# Nanobody design against a Microbacteriaceae nucleotidyltransferase

The starting design is a 126-residue nanobody that meets its target, a Microbacteriaceae nucleotidyltransferase, through CDR3. All structures and outcomes here are model predictions, and none comes from experiment.

Target sequence: MMLHDRVAVWLDERGVPRRLVYAGERYRVSDAPTVLPATPINEWTMHPTAGLGGGWRFQATTITGDCRVFDVRLDSARNEWVLVGTYE

Starting design: QVQLVESGGGLVQAGDSLRLSCAASGRTSSIAATAWFRQAPGKEREFVAAIISSSGATYYADSVRGRFTISKDNAKNTVNLRMNSLKSEDTAIYYCAALLEEPSGTNFLAGAFDYWGQGTQVTVSS

In silico complex, binder last:
């Protein structure tokens, strides 16, 4: 699973994801997001992913009913959300 | 609802300057950010510049940084794009777009924008 896509993420007032845009599609978060560990992908390398901060896993669904799980992280150096994984 | 109307496009020569304006009407107090996108024939719509309503912060695509300036005229409810040192590569239809809720971070993806203008053509001849 490779870091390579940018996403747009909206947070609620508690800092929890509620909306996402990915690949031109609009998603609404449809479960209770969970926090990803600080270095979940890079534990095996002993080197954290450079520039990536807090992350979330959540299910989100389009208006047409397409449902996916998203793992997203904030690239703190660039202030940009990045997709670190997505699953059906 | 929000309506956006672009103006100021035209035919210019390379090296010239041009100023685009985006007039907003309707529920304009609900706009959190305004951006310019552009689309050349056969290409995807690409981000050009954005301005955040609450902070006045501005963001630019690398291809235009230093040449283009986005600004907001508070009295007229317009967002302007001053384009200097125009190149033939800047030829495109320029679209004004608005979003109602500012996303976290600075990812200005076209799919995040709620309202779009009809576009104004900019043609830069060499």
């Amino acid at each position: 699973m490779m870091l390579h896509d940018r996403v747009a993420v909206w947070l609620d007032e508690r800092g929890v994801p509620r909306r996402l845009v990915y690949a031109g599609e609009r998603y609404r978060v449809s479960d209770a997001p969970t926090v990803l560990p600080a270095t979940p992908i890079n534990e095996w390398t002993m080197h954290p992913t450079a520039g990536l901060g807090g992350g979330w896993r959540f299910q989100a669904t389009t208006i047409t009913g397409d449902c996916r799980v998203f793992d997203v992280r904030l690239d703190s150096a660039r202030n940009e959300w990045v997709l670190v994984g997505t699953y059906e | 609802q929000v309506q956006l109307v672009e103006s100021g496009g035209g035919l210019v020569q390379a090296g010239d300057s041009l100023r685009l304006s985006c007039a907003a009407s309707g529920r304009t107090s609900s706009i959190a950010a305004t951006a310019w996108f552009r689309q050349a024939p056969g290409k995807e719509r690409e981000f050009v510049a954005a301005i955040i309503s609450s902070s006045g912060a501005t963001y630019y695509a690398d291809s235009v940084r230093g040449r283009f300036t986005i600004s907001k005229d508070n009295a007229k409810n317009t967002v302007n794009l001053r384009m200097n040192s125009l190149k033939s590569e800047d030829t495109a239809i320029y679209y004004c777009a608005a979003l109602l809720e500012e996303p976290s971070g600075t990812n200005f993806l076209a799919g995040a924008f709620d309202y779009w203008g009809q576009g104004t053509q900019v043609t830069v001849s060499s």

Numbering runs sequentially along each chain and follows no antibody scheme. CDR3 lies across the target strand running from A8 to L11, hydrogen-bonds to N79 and W81, and forms salt bridges with R18, R19 and R26. Below, residues numbered above 100 belong to the binder and all others to the target. Each round modifies the running best and is compared with it.

Round 1. P103V replaces a proline resting on W10, and T106V a threonine that hydrogen-bonds to N79 through both backbone and side chain. The pair is predicted to hurt binding and is dropped. V103 spreads across A8, V9 and W10, but V106 keeps only the backbone bond. The added contact may not make up for the lost hydroxyl or the proline's rigidity.

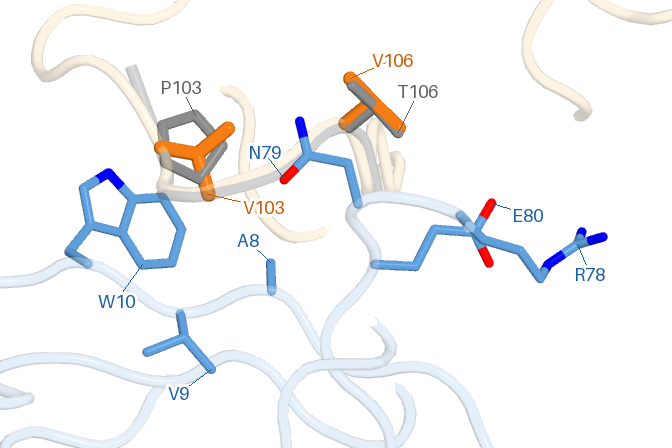
T106V and P103V near target A8, V9, W10 and N79, with old side chains gray, new ones orange and target residues blue. The close-ups each come from a single predicted structure, whose polar contacts are dashed; the text goes by what most predictions agree on, which may be fewer bonds.

Round 2. S104I changes a serine that pairs with the V9 backbone, touches L11 and hydrogen-bonds to W81. G105Q changes a glycine grazing N79 and W81. Together they are expected to weaken the complex greatly and are discarded. The binder cannot be placed reliably, perhaps because two larger side chains crowd a close-fitting stretch.

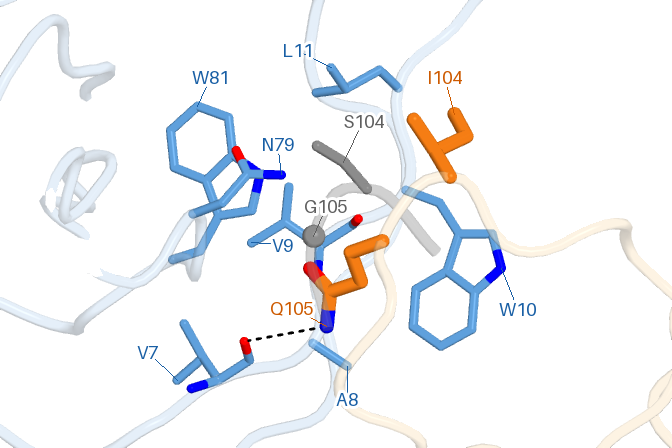
S104I and G105Q near target V9, L11, N79 and W81.

Round 3. G105Y puts a ring on that same glycine, while D114T alters the aspartate salt-bridged to R26. Predicted affinity falls sharply, and neither is kept. No dependable bound structure emerges. The added bulk, the lost charge or both could be responsible.

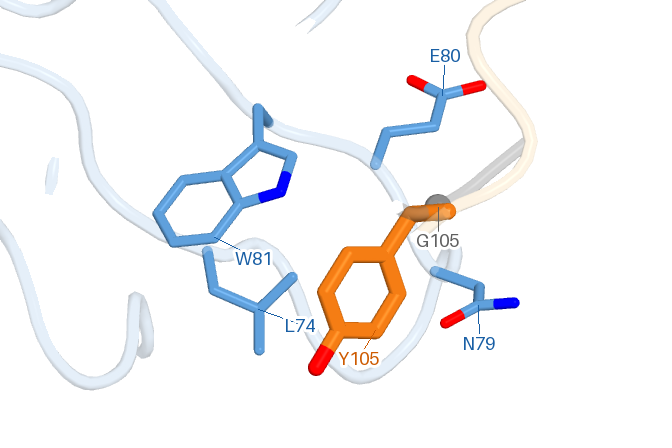
G105Y near target L74, N79, E80 and W81.

Round 4. L109M replaces a leucine lying against R6, V7 and A8, and G111P a glycine whose backbone bonds to R26. Applied to this design, they yield a looser predicted binder and are set aside. M109 keeps the same neighbors, and P111 retains the bond while reaching G24. The contacts do not explain the decline.

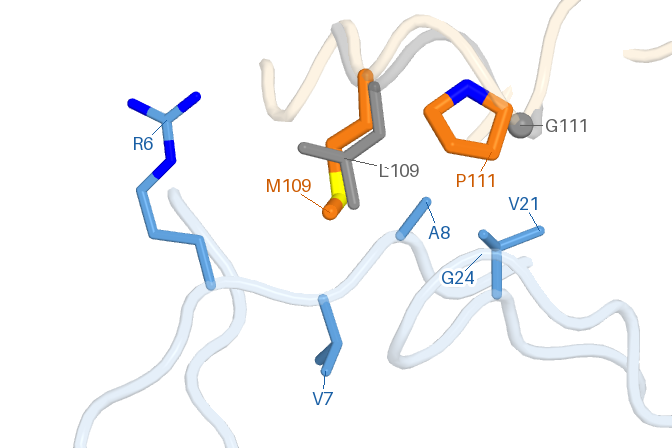
L109M and G111P near target R6, V7, A8 and G24.

Round 5. P103S changes the proline on W10, and F113W a phenylalanine whose backbone bonds to R26. With both introduced, computed affinity is severely compromised, so the running best stands. The binding mode becomes uncertain. Serine offers W10 little nonpolar surface, and tryptophan might disturb the base of the loop.

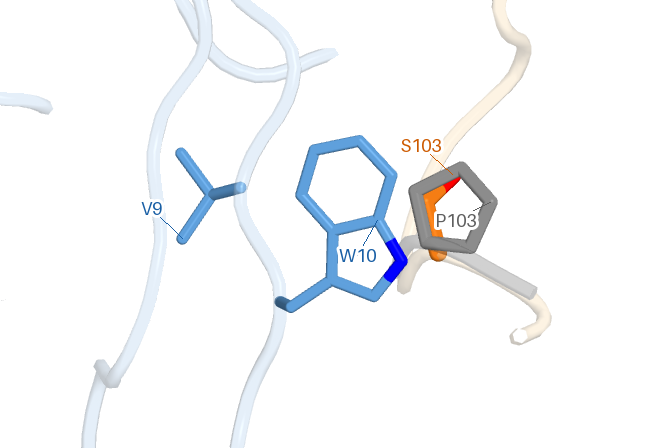
P103S near target V9 and W10.

Round 6. S104Y enlarges the serine beside V9, L11 and W81, and T106S trims the threonine bonded to N79. The pair is predicted to hurt binding and is not retained. S106 preserves both bonds. Y104 reaches L74 and bonds to W81 through its backbone, but loses the serine's side-chain bond, which may matter more than the extra surface.

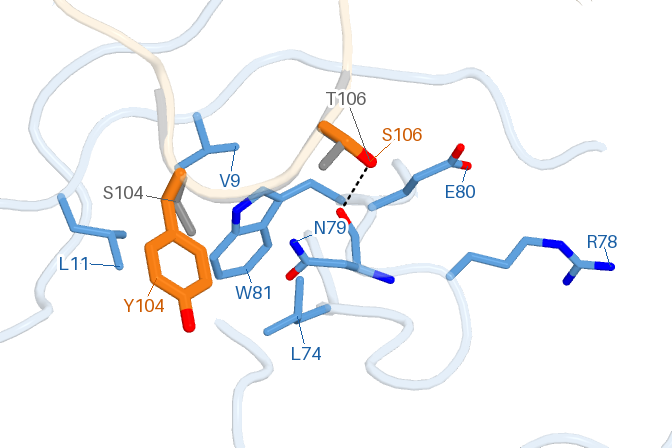
S104Y and T106S near target V9, L11, L74, N79 and W81.

Round 7. T106A removes the hydroxyl bonded to N79. N107S shortens an asparagine that touches V7 and E80 and bonds to the W81 backbone. These are expected to leave the complex about as stable, and the running best stays. A106 keeps the backbone pairing, while S107 bonds to the V7 backbone and touches A8. Either the lost bonds are dispensable or the new contacts compensate.

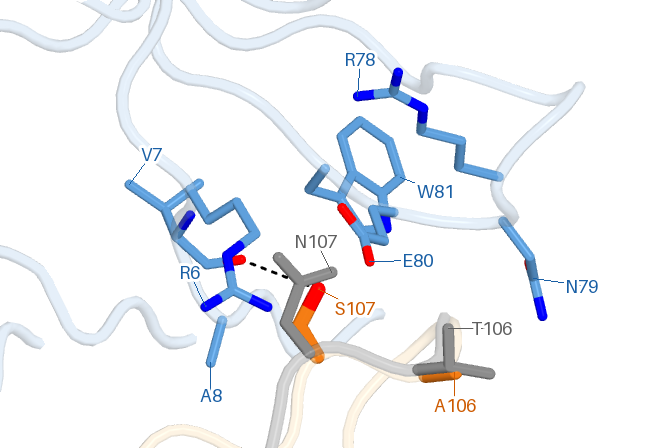
N107S and T106A near target V7, A8, N79, E80 and W81.

Round 8. G105Q returns at the glycine skimming N79 and W81, now with F113Y at the residue backbone-bonded to R26. Predicted affinity drops steeply, and both are rejected. There is no trustworthy placement to inspect. G105Q has now fared badly with two different partners, which casts suspicion on it without clearing F113Y.

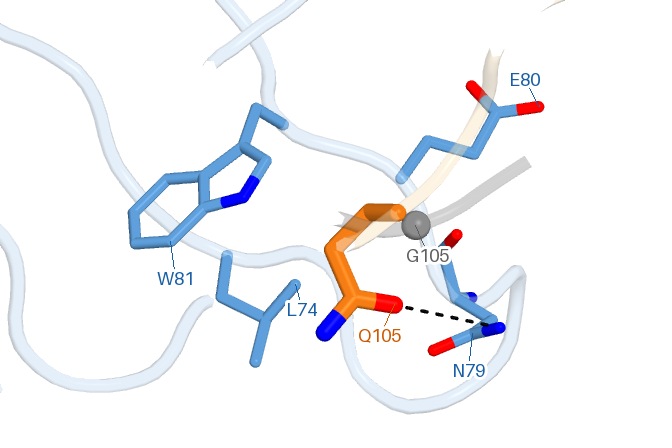
G105Q near target L74, N79, E80 and W81.

Round 9. E102Q neutralizes a glutamate at the edge of W10, and N107T replaces the asparagine contacting V7, E80 and W81. They yield a tighter predicted binder, which becomes the running best. Q102 remains peripheral, and T107 trades the old contacts for R6. E101 now also leans on W10, and P103 on A8. The loop may seat better along the strand, though neither substitution can be credited alone.

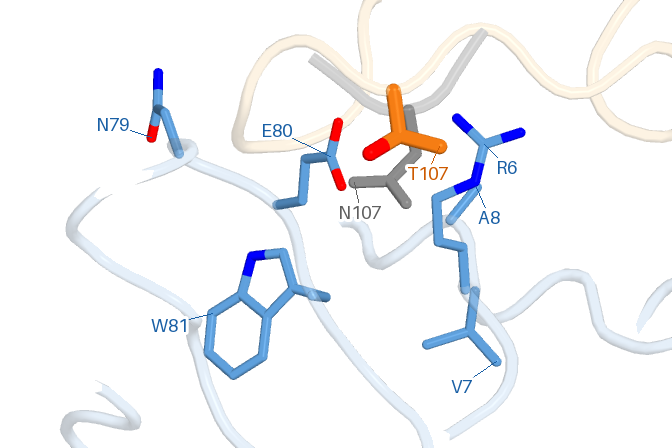
N107T near target R6, V7, E80 and W81.

Round 10. T106Q lengthens the threonine bonded to N79, and L109V shortens the leucine now against V7 and A8. Computed affinity is compromised, and the pair is dropped. Q106 touches N79 but loses the side-chain bond. V109 contacts V21 instead of V7 and A8, while T107 picks up A8. Valine may be too short to cover this nonpolar patch.

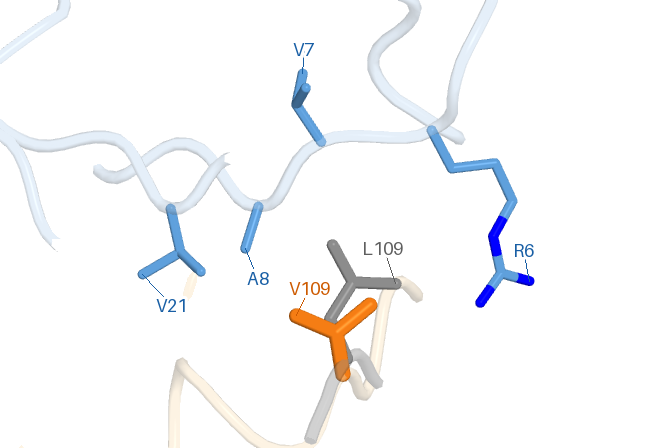
L109V near target R6, V7, A8 and V21.

Round 11. G105S alters the glycine just brushing N79, and T106L the threonine doubly bonded to it. The combination is predicted to hurt binding badly and is discarded. S105 presses against N79, and L106 loses both bonds. S104 gains a bond to the V9 backbone but stops nestling against W81, and T107 leaves R6. The turn appears to be pushed out of its seat.

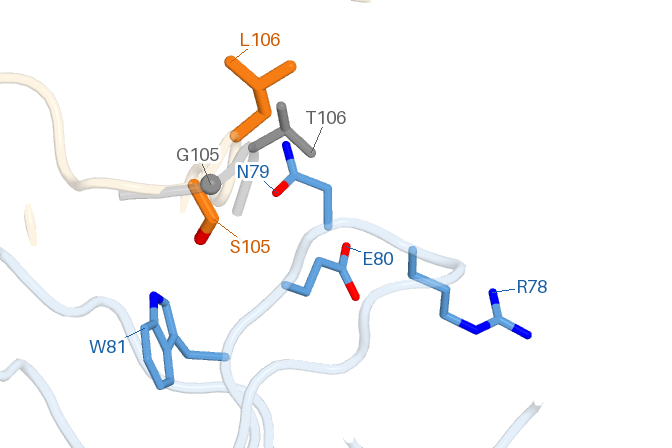
T106L and G105S near target R78, N79, E80 and W81.

Round 12. Q102R changes the glutamine at the edge of W10, and P103L the proline against A8 and W10. They are expected to leave the complex essentially unchanged and are not adopted. R102 stays peripheral and L103 covers the same residues, although E101 no longer leans on W10. Leucine seems an adequate nonpolar stand-in for proline.

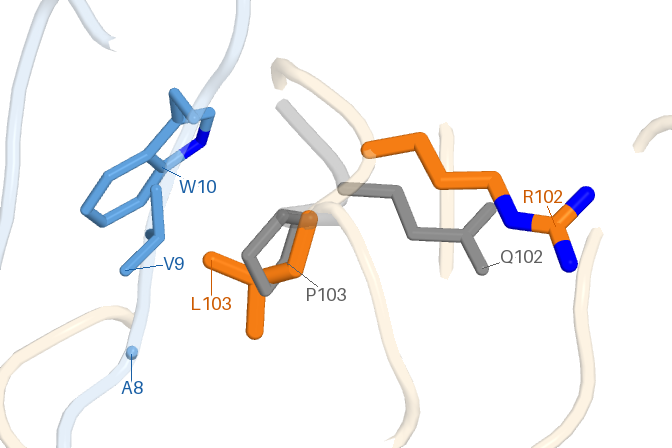
P103L and Q102R near target A8, V9 and W10.

Round 13. G105N replaces the glycine near N79, and F113H the phenylalanine backbone-bonded to R26. Predicted affinity weakens greatly, so neither is kept. N105 bonds to the V7 and V9 backbones and touches W81. However, H113 loses its R26 bond, T106 loses one bond to N79, and S104 and T107 lose packing against W81 and R6. The new bonds probably come at the cost of the loop's overall fit.

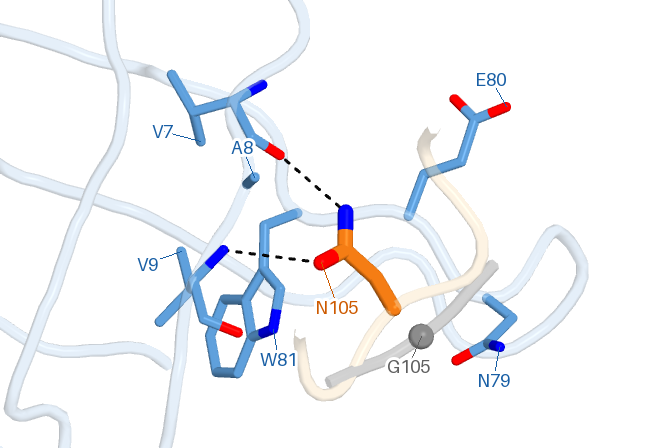
G105N near target V7, V9 and W81.

Round 14. S104D and G105D place acids at the serine bonded to V9 and W81 and at the glycine beside N79. They yield a far looser predicted binder and are dropped. D104 makes backbone bonds but loses the side-chain bond and packing with W81, which D105 now touches. T106 loses one N79 bond, and T107 leaves R6. Partly burying two charges among nonpolar residues is likely costly.

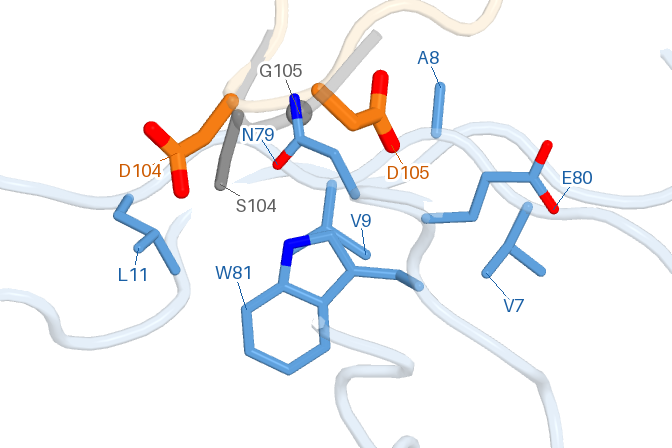
S104D and G105D near target V9, L11, N79 and W81.

Round 15. S104T adds a methyl to the serine bonded to V9 and W81, and F113N replaces the phenylalanine backbone-bonded to R26. Computed affinity is heavily compromised, and the running best stands. T104 loses the W81 hydrogen bond and E101 its packing on W10, although N113 still bonds to R26 and T106, L109 and A112 gain contacts. The W81 bond may matter, or the phenylalanine ring may support the loop internally.

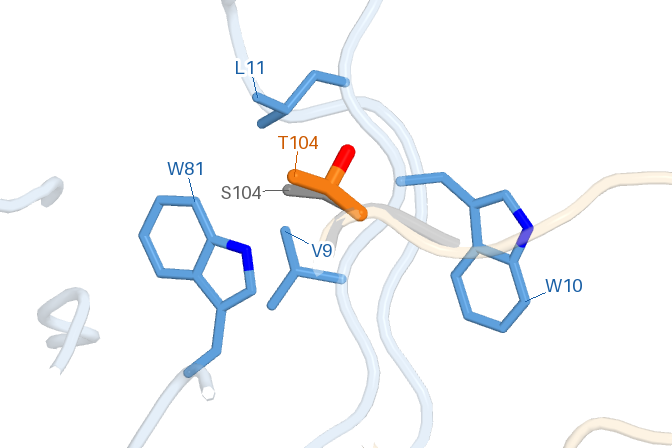
S104T near target V9, L11 and W81.

Round 16. P103L again replaces the proline against A8 and W10, now with G111E at the glycine backbone-bonded to R26. The pair is predicted to help binding and becomes the running best. L103 keeps both neighbors, while E111 retains the bond and touches G24. T106 now also rests against N79 and L109 reaches V21, though E101 stops leaning on W10. Since P103L was neutral alongside Q102R, G111E is the likelier contributor, but it is never tested alone. Its charge may suit this arginine-rich surface, although no new salt bridge appears.

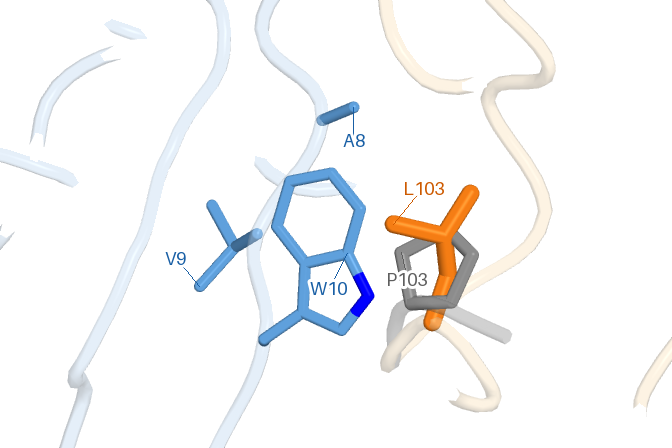
P103L near target A8, V9 and W10.

Round 17. F108R changes a phenylalanine in slight contact with R6, and F113Y the one backbone-bonded to R26. They are expected to weaken the complex greatly and are rejected. No reliable bound arrangement is found. Arginine could be repelled by R6, or either substitution could upset the loop's shape.

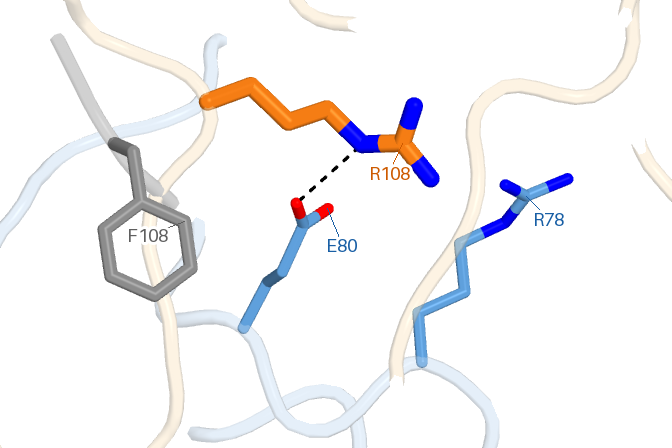
F108R near target R78 and E80.

The best design overall comes from round 16 and carries E102Q, P103L, N107T and G111E. It is predicted to bind better than the start, and its interface is modelled with confidence.

Final design: QVQLVESGGGLVQAGDSLRLSCAASGRTSSIAATAWFRQAPGKEREFVAAIISSSGATYYADSVRGRFTISKDNAKNTVNLRMNSLKSEDTAIYYCAALLEQLSGTTFLAEAFDYWGQGTQVTVSS

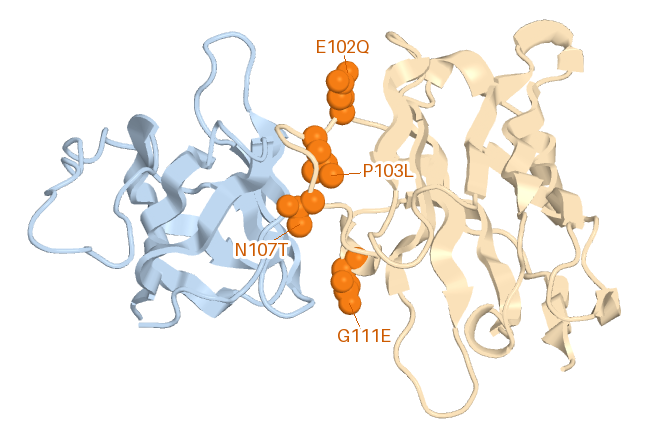
The final complex, with the target pale blue, the binder pale orange and side chains that differ from the start as orange spheres.

The predictions favor a CDR3 that pairs its backbone with target V9 at position 104 and with N79 at 106. At 104 they favor serine, whose small hydroxyl side chain bonds to W81. Threonine suits 106, though alanine is tolerated alongside N107S, and threonine at 107 lies against R6 and V7. Nonpolar side chains cover the strand: proline or leucine at 103 against A8 and W10, A112 against W10, and leucine at 109 against V7, A8 and V21. The acids E101 and D114 meet the target's arginines, while the backbones of E111 and F113 hold R26.

The predictions argue most strongly against replacing G105 or F113, since every design that changes either fares far worse, albeit always with a second substitution. They also disfavor bulk or charge at 104, and extra contacts gained at the expense of the hydrogen bonds to N79, W81 and R26.